Changing a minibinder against a Sphingomonadales Fe2OG dioxygenase domain-containing protein

Target sequence: MGMFAQNGAGQADLFGAPLLPGLSWSDDFLTAREERALIERIEETSLTPFRYQQWTGKRLTRSYGWSYDFETGTFAPTDPIPQWLLPVRARAARYAGLAPEEIVQALLIRYDPGAGIGWHRDRPVFRHVIGISLGEPAAMRFRRKKRDRFERISAPLTPRAIYHLDGEARNDWEHSIAEMEAARWSITFRTLR

Starting binder sequence: SLEELKKSMKKRVEEFSKKYPDVYGIRELKEEFLKDLAKAKDSKEAEKVEEEFMSKALNNMGG

Computed backbone of the complex, before any changes:
Amino acid sequence: MGMFAQNGAGQADLFGAPLLPGLSWSDDFLTAREERALIERIEETSLTPFRYQQWTGKRLTRSYGWSYDFETGTFAPTDPIPQWLLPVRARAARYAGLAPEEIVQALLIRYDPGAGIGWHRDRPVFRHVIGISLGEPAAMRFRRKKRDRFERISAPLTPRAIYHLDGEARNDWEHSIAEMEAARWSITFRTLR
Amino acid sequence: SLEELKKSMKKRVEEFSKKYPDVYGIRELKEEFLKDLAKAKDSKEAEKVEEEFMSKALNNMGG
Repeated sequence: MGMFAQNGAGQADLFGAPLLPGLSWSDDFLTAREERALIERIEETSLTPFRYQQWTGKRLTRSYGWSYDFETGTFAPTDPIPQWLLPVRARAARYAGLAPEEIVQALLIRYDPGAGIGWHRDRPVFRHVIGISLGEPAAMRFRRKKRDRFERISAPLTPRAIYHLDGEARNDWEHSIAEMEAARWSITFRTLR
Repeated sequence: SLEELKKSMKKRVEEFSKKYPDVYGIRELKEEFLKDLAKAKDSKEAEKVEEEFMSKALNNMGG
């Protein structure tokens, strides 16, 4: 089909992803080999679920650089970002138009089947949020309340993709990921405000 | 008794909420919990209400 190649193909490419100010993504951030290597490193890392008394969260996580101190309710420095994350941090920074040293936190997450993340915004202490998706595809759902209704937008989280949240997407919209059917891993990088 | 059980659950949810005030939507979750707990007719229903609160709260831990 080439009837309106400039209109169809070009506009489809330009409008292939949801337009939400402050959100961008790219499907081709990692090769399959790079994806496998990153998953292997995450799997070698001690990830833990959040626990409160007899209840256990379904996501397994590990933070570097900065971590939320649940006893004080504040952020504090923690273990430094490990050497193996520094190359991908530098690439994520370039994608987002940042210097690598602005990225002060790395968060590793494993989502087993049944795991997701409910509607939220990332913590206010962080400004830029950059995510790298590995394994099972998902969708990042966005919502914003307007009067008595929610506006809703969805963006794909395909394996080997990167996304960046700043501006309106970061500050005005909540986001979530529905329960996974198979394993997904993510690497999230954040800057301070 | 059911009343004593509900009292202990309210205390746990309040302690959780104070310890983790930054859980997204924690105030709304607590309000929903209290409303649903008031409707619970037996211990099994009350335990389900507390489980739902904790599950949602833990699911909203965004990092």

The site included an aromatic target loop bearing Phe50, Tyr52 and Trp55, against which the binder laid its first and third helices. Binder loops reached target Tyr68, Phe70 and the stretch from Trp119 to Arg123, while the binder's C-terminal end met target Arg59.

All structures and binding outcomes here were computed, and none was measured. Each step changed the parent, meaning the best design so far, and its changes were carried forward only where stated.

Step 1. Glu15Tyr, Glu50Tyr and Asn59Leu were tried together. Binder Glu15 had grazed target Tyr52, Glu50 had rested on target Trp55, and Asn59 had hydrogen-bonded to target Arg59 and Gly118. The variant came out far behind in the prediction and could not be placed reliably on the target. Leucine cannot make asparagine's side-chain hydrogen bond, one possible cause.

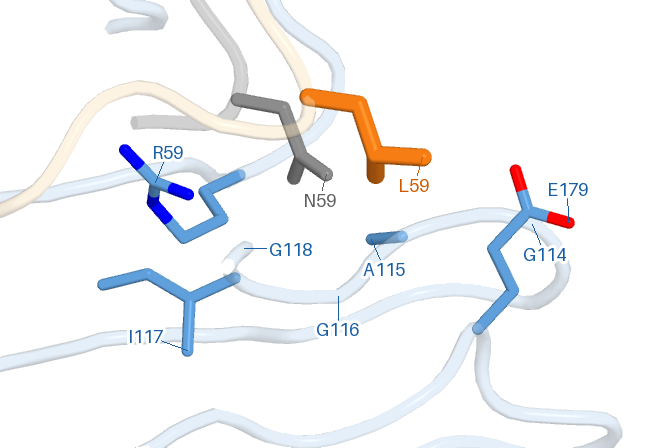
Asn59Leu near target Arg59, Ile117 and Gly118, with the old side chain gray, the new one orange and target residues blue. Only one of the repeated predictions is pictured each time, with dashes for its possible hydrogen bonds; only those that persist from model to model count as bonds in the text.

Step 2. Tyr20His replaced a ring lying against target Phe50, Tyr52 and Phe70, while Glu51Asp and Asn60Ala altered marginal contacts. These changes were expected to hurt. Of those three target rings, histidine kept only Phe70, and its new hydrogen bond to that residue's backbone probably did not repay the lost packing.

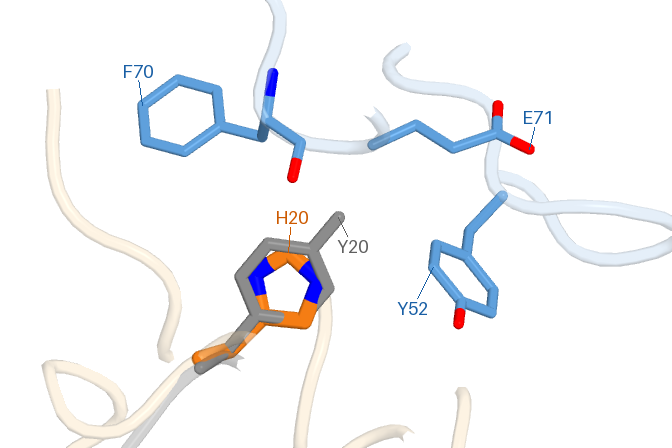
Tyr20His beside target Tyr52, Phe70 and Glu71, with the old binder laid onto the new pose.

Step 3. Met61Phe, Gly62Asn and Gly63Asp rebuilt the binder's tail, where methionine had touched target Phe50 and Phe70 and the glycines had made little contact. The design came out ahead in the prediction and became the parent. Phenylalanine kept methionine's partners, binder Asn62 hydrogen-bonded to target Arg59, and Asp63 bonded to target Ser63 and Gln105. The gain plausibly came from giving the tail side chains that could pair with these polar strand residues.

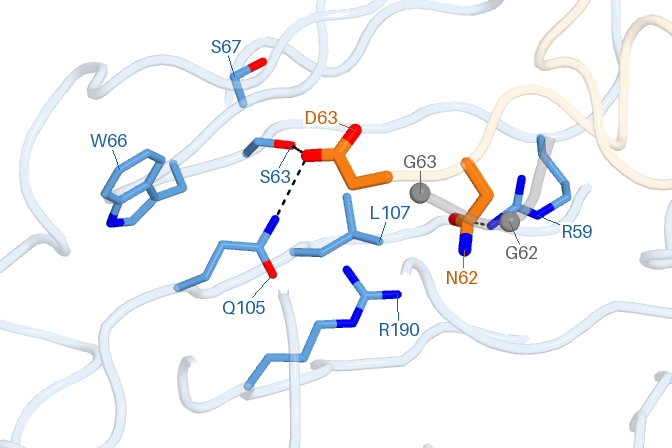
Gly62Asn and Gly63Asp among target Arg59, Ser63, Gln105 and Arg190.

Step 4. Met54Phe altered a third-helix contact with target Tyr52 and Trp55, and Asn62Gln lengthened the amide beside target Arg59 and Ile117. The pair was expected to help, and both were carried forward. Each kept its partners, and glutamine also reached target Leu107. That extra reach, or ring-to-ring packing from binder Phe54, may have improved the fit.

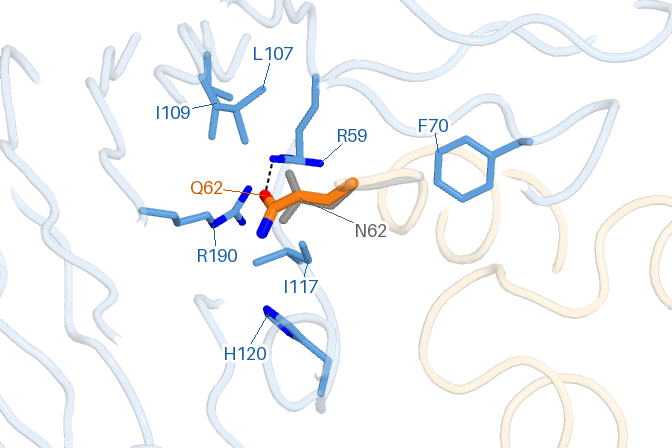
Asn62Gln beside target Arg59, Leu107 and Ile117.

Step 5. Gly25Met and Glu50Phe, near target Trp119 and Trp55 respectively, accompanied Leu58Asn. The leucine had nestled among target Phe50, Tyr52, Trp55 and Thr56. The prediction put this variant far behind, with no dependable bound arrangement. A polar amide probably suited that largely hydrophobic patch poorly, though the other changes may have contributed.

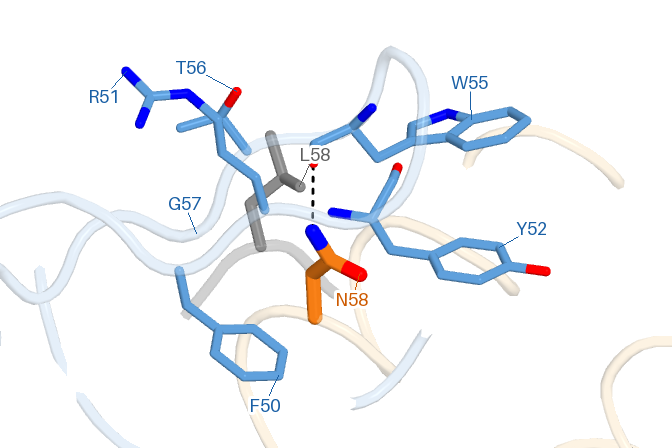
Leu58Asn with target Phe50, Tyr52 and Trp55.

Step 6. Tyr20Asn, Glu51Arg and Asp63Asn changed, respectively, a contact with three target rings, a glancing contact with target Trp55, and the partner of target Ser63 and Gln105. Together they were expected to hurt badly. Binder Asn20 held no stable contact, and Asn63 shifted to target Thr61 and Leu107. Lost packing could explain this, as could trading a carboxylate for a neutral amide.

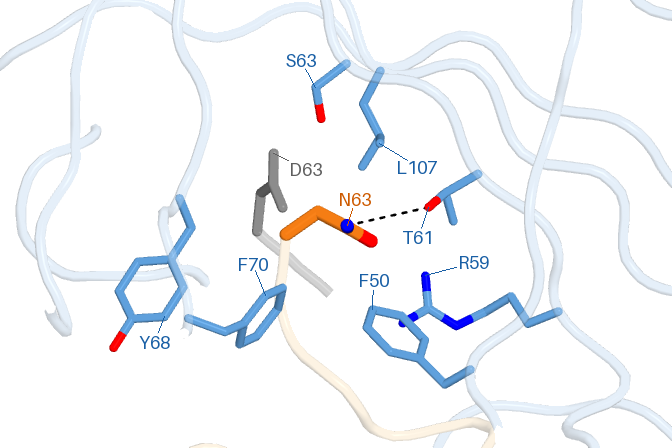
Asp63Asn near target Thr61, Ser63 and Leu107.

Step 7. Glu28Ala, Glu50Ala and Asn59Arg replaced a salt-bridge partner of target Arg143, a neighbor of target Trp55, and an amide bonded to the backbone of target Lys58. This design fell far behind in the prediction. Neither alanine kept a steady contact, and the new arginine, despite bonding to the backbone of target Ile177, sat near target Arg141. Charge repulsion may have compounded the losses.

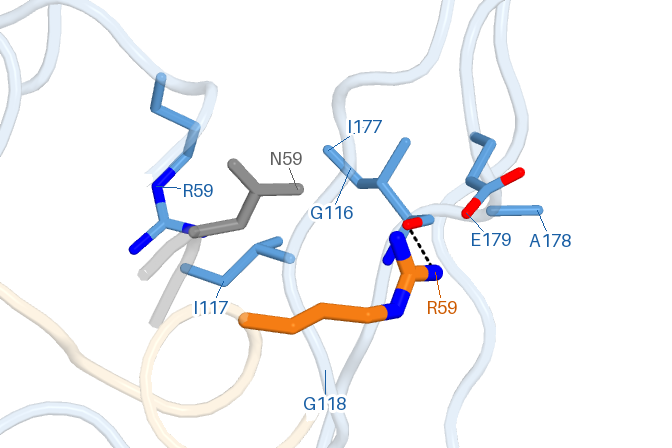
Asn59Arg near target Arg59, Gly118 and Ile177.

Step 8. Phe16Trp enlarged a ring resting on target Tyr52, and Asp22Tyr replaced a loop residue hydrogen-bonded to target Tyr68 and Arg123. The combination was expected to hurt greatly. Tryptophan still met target Tyr52, while the new tyrosine lay against target Tyr68 and Gly73 without either bond. Added bulk seemed a poor substitute for those polar links.

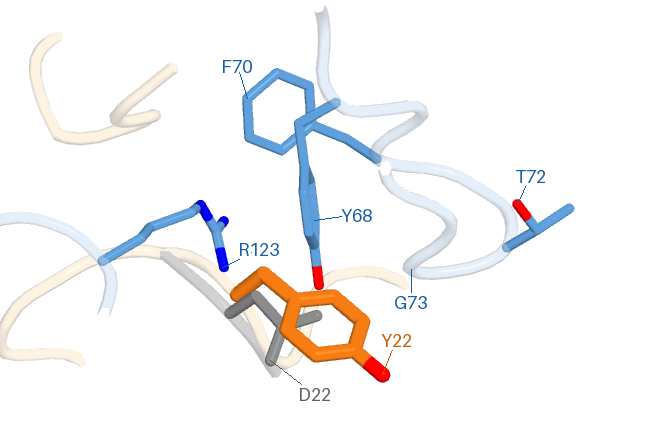
Asp22Tyr beside target Tyr68, Gly73 and Arg123.

Step 9. Phe16Tyr added a hydroxyl to the ring on target Tyr52, and Glu28Ser removed the charge paired with target Arg143. The variant came out behind in the prediction. Tyrosine gained contact with target Phe50, but the salt bridge disappeared, as did another between binder Lys19 and target Glu71. Those losses may have outweighed the extra packing.

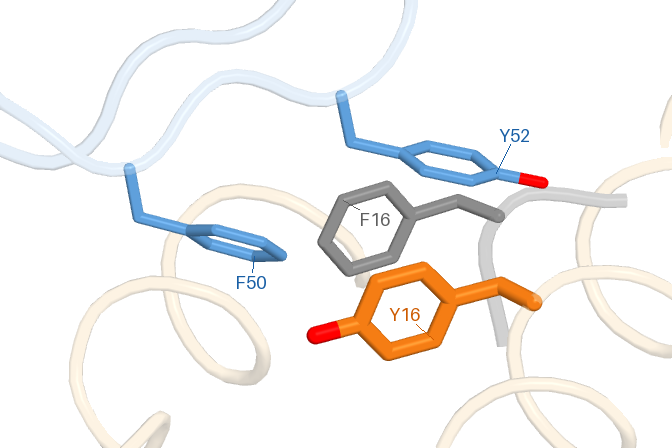
Phe16Tyr against target Phe50 and Tyr52.

Step 10. Phe16Pro changed the same neighbor of target Tyr52, alongside Val23Leu at a position without lasting target contact. The prediction placed the pair far behind the parent. Proline still touched target Tyr52, and leucine found no partner. Proline lacks a backbone NH and may have distorted the first helix, where binder Arg12 lost contact with target Trp55.

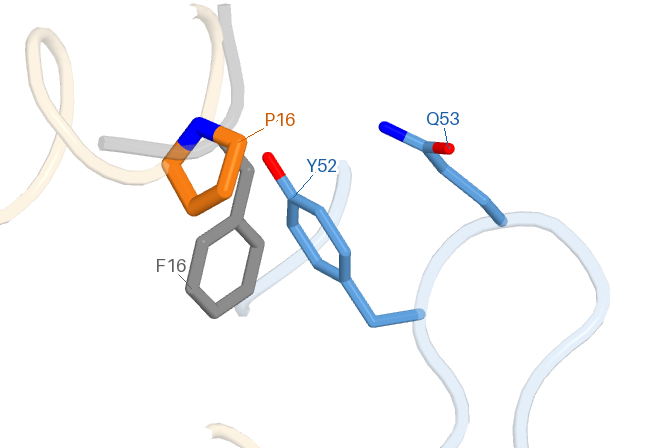
Phe16Pro near target Tyr52 and Gln53, with the old binder laid onto the new pose.

Step 11. Phe16Asp and Phe61His replaced two binder rings, one on target Tyr52 and the other on target Phe50 and Phe70. They were expected to hurt severely. Both positions kept their partners, and aspartate added hydrogen bonds to target Tyr52 and Gln53. These aromatic surfaces probably favored nonpolar neighbors, which shed water more cheaply.

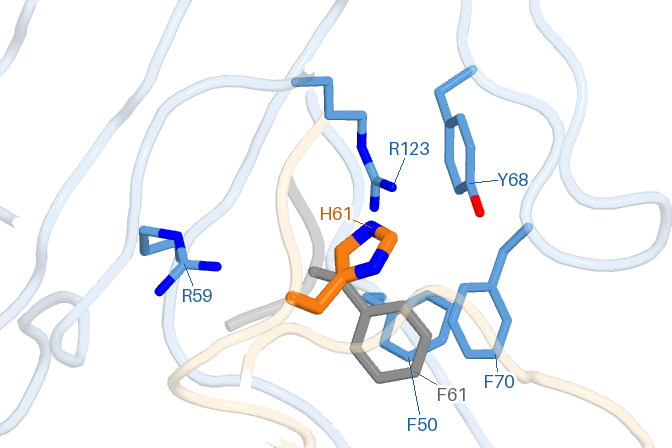
Phe61His beside target Phe50, Arg59 and Phe70.

Step 12. Tyr20Lys exchanged the ring against target Phe50, Tyr52 and Phe70 for a flexible chain, and Glu50Phe altered a contact with target Trp55. The design ended up behind in the prediction. Lysine bonded to the backbones of target Phe70 and Glu71 but left target Phe50, while phenylalanine found no additional partner. Backbone bonds again seemed not to replace the ring.

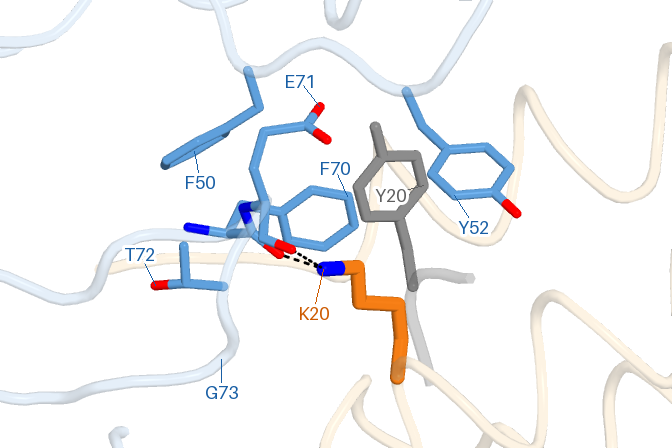
Tyr20Lys among target Phe50, Tyr52, Phe70 and Glu71.

Step 13. Arg12Phe changed a residue lying on target Gln53 and Trp55, and Leu58Thr shortened the side chain set into the target's aromatic loop. This was expected to hurt considerably. Phenylalanine retained only target Trp55, and threonine only target Phe50, suggesting that the loop was left poorly filled.

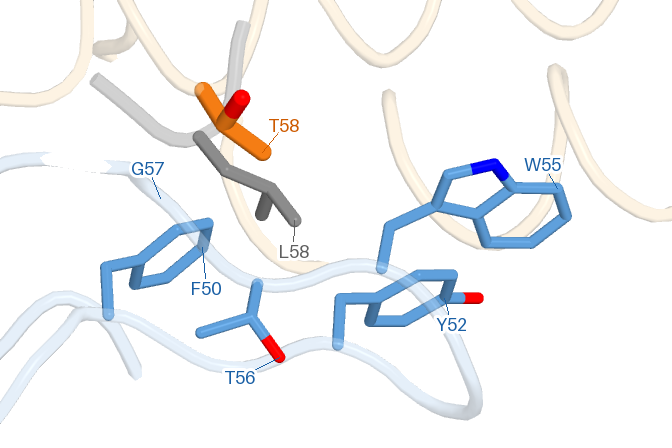
Leu58Thr with target Phe50, Tyr52, Trp55 and Thr56.

Step 14. Ser1Gly and Ser55Val changed residues with no persistent target contact, while Phe61Met restored the original side chain beside target Phe50 and Phe70. The variant came out ahead in the prediction and became the parent. Valine now leaned on target Lys58, methionine kept both rings, and glycine stayed uninvolved. The added packing by valine was a plausible cause, although it was never tested alone.

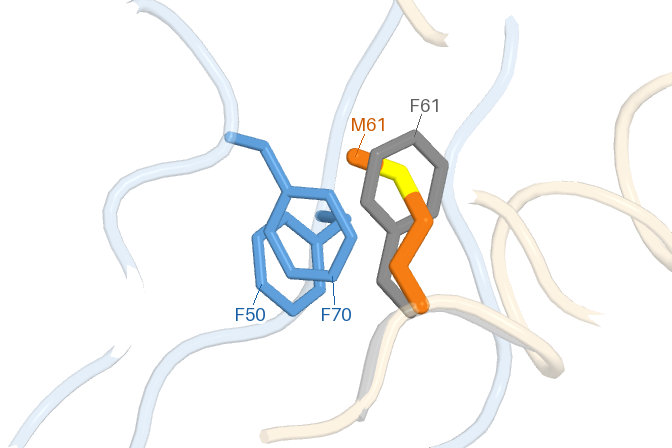
Phe61Met against target Phe50 and Phe70.

Step 15. Tyr20Leu replaced a residue now touching target Tyr52 and Phe70 and hydrogen-bonded to target Glu71, and Leu58Phe enlarged the side chain facing the aromatic loop. The prediction left this design far behind. Binder Leu20 kept only target Phe70, and nearby Asp22 lost its hold on target Tyr68 and Arg123. Binder Phe58 retained most contacts, so the cost may have arisen around position 20, though crowding by the larger ring was also possible.

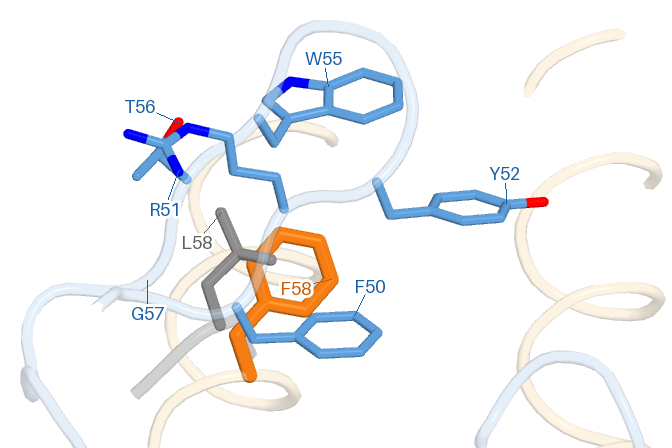
Leu58Phe among target Phe50, Tyr52, Trp55 and Gly57.

The best design came from step 14 and finished far ahead of the start in the prediction. It carried Ser1Gly, Met54Phe, Ser55Val, Gly62Gln and Gly63Asp.

Final binder sequence: GLEELKKSMKKRVEEFSKKYPDVYGIRELKEEFLKDLAKAKDSKEAEKVEEEFFVKALNNMQD

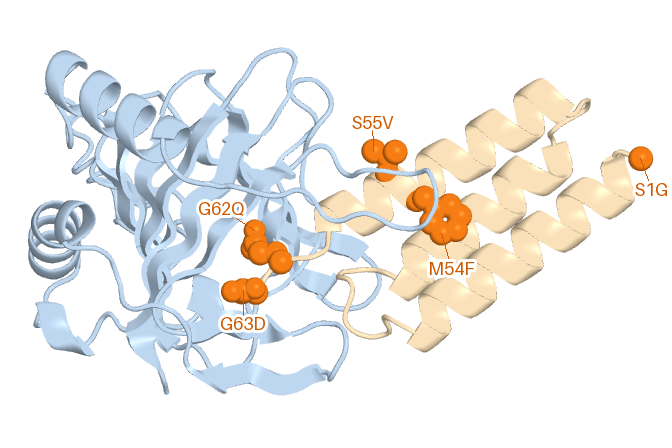
The final complex, with the target pale blue, the binder pale orange and side chains that differ from the start as orange spheres.

Because changes always came in groups, the preferences at single positions remained inferences. The predictions favored a largely nonpolar cover for target Phe50, Tyr52, Trp55 and Phe70: rings at binder positions 16, 20 and 54, leucine at 58, and methionine or phenylalanine at 61, with valine at 55 extending the surface to target Lys58.

Around that core, they favored matched polar partners. Binder Asn59 and Gln62 engaged target Arg59, binder Asp63 bonded to target Ser63 and Gln105, and binder Asp22 to target Tyr68. Binder Lys19 and Glu28 paired with the opposite charges of target Glu71 and Arg143.

The predictions disfavored designs that gave up binder Phe16, Tyr20 or Leu58, even for similar side chains, as well as those that put proline in the first helix, removed the acids at 22, 28, 50 or 63, or brought a positive charge close to target Arg141.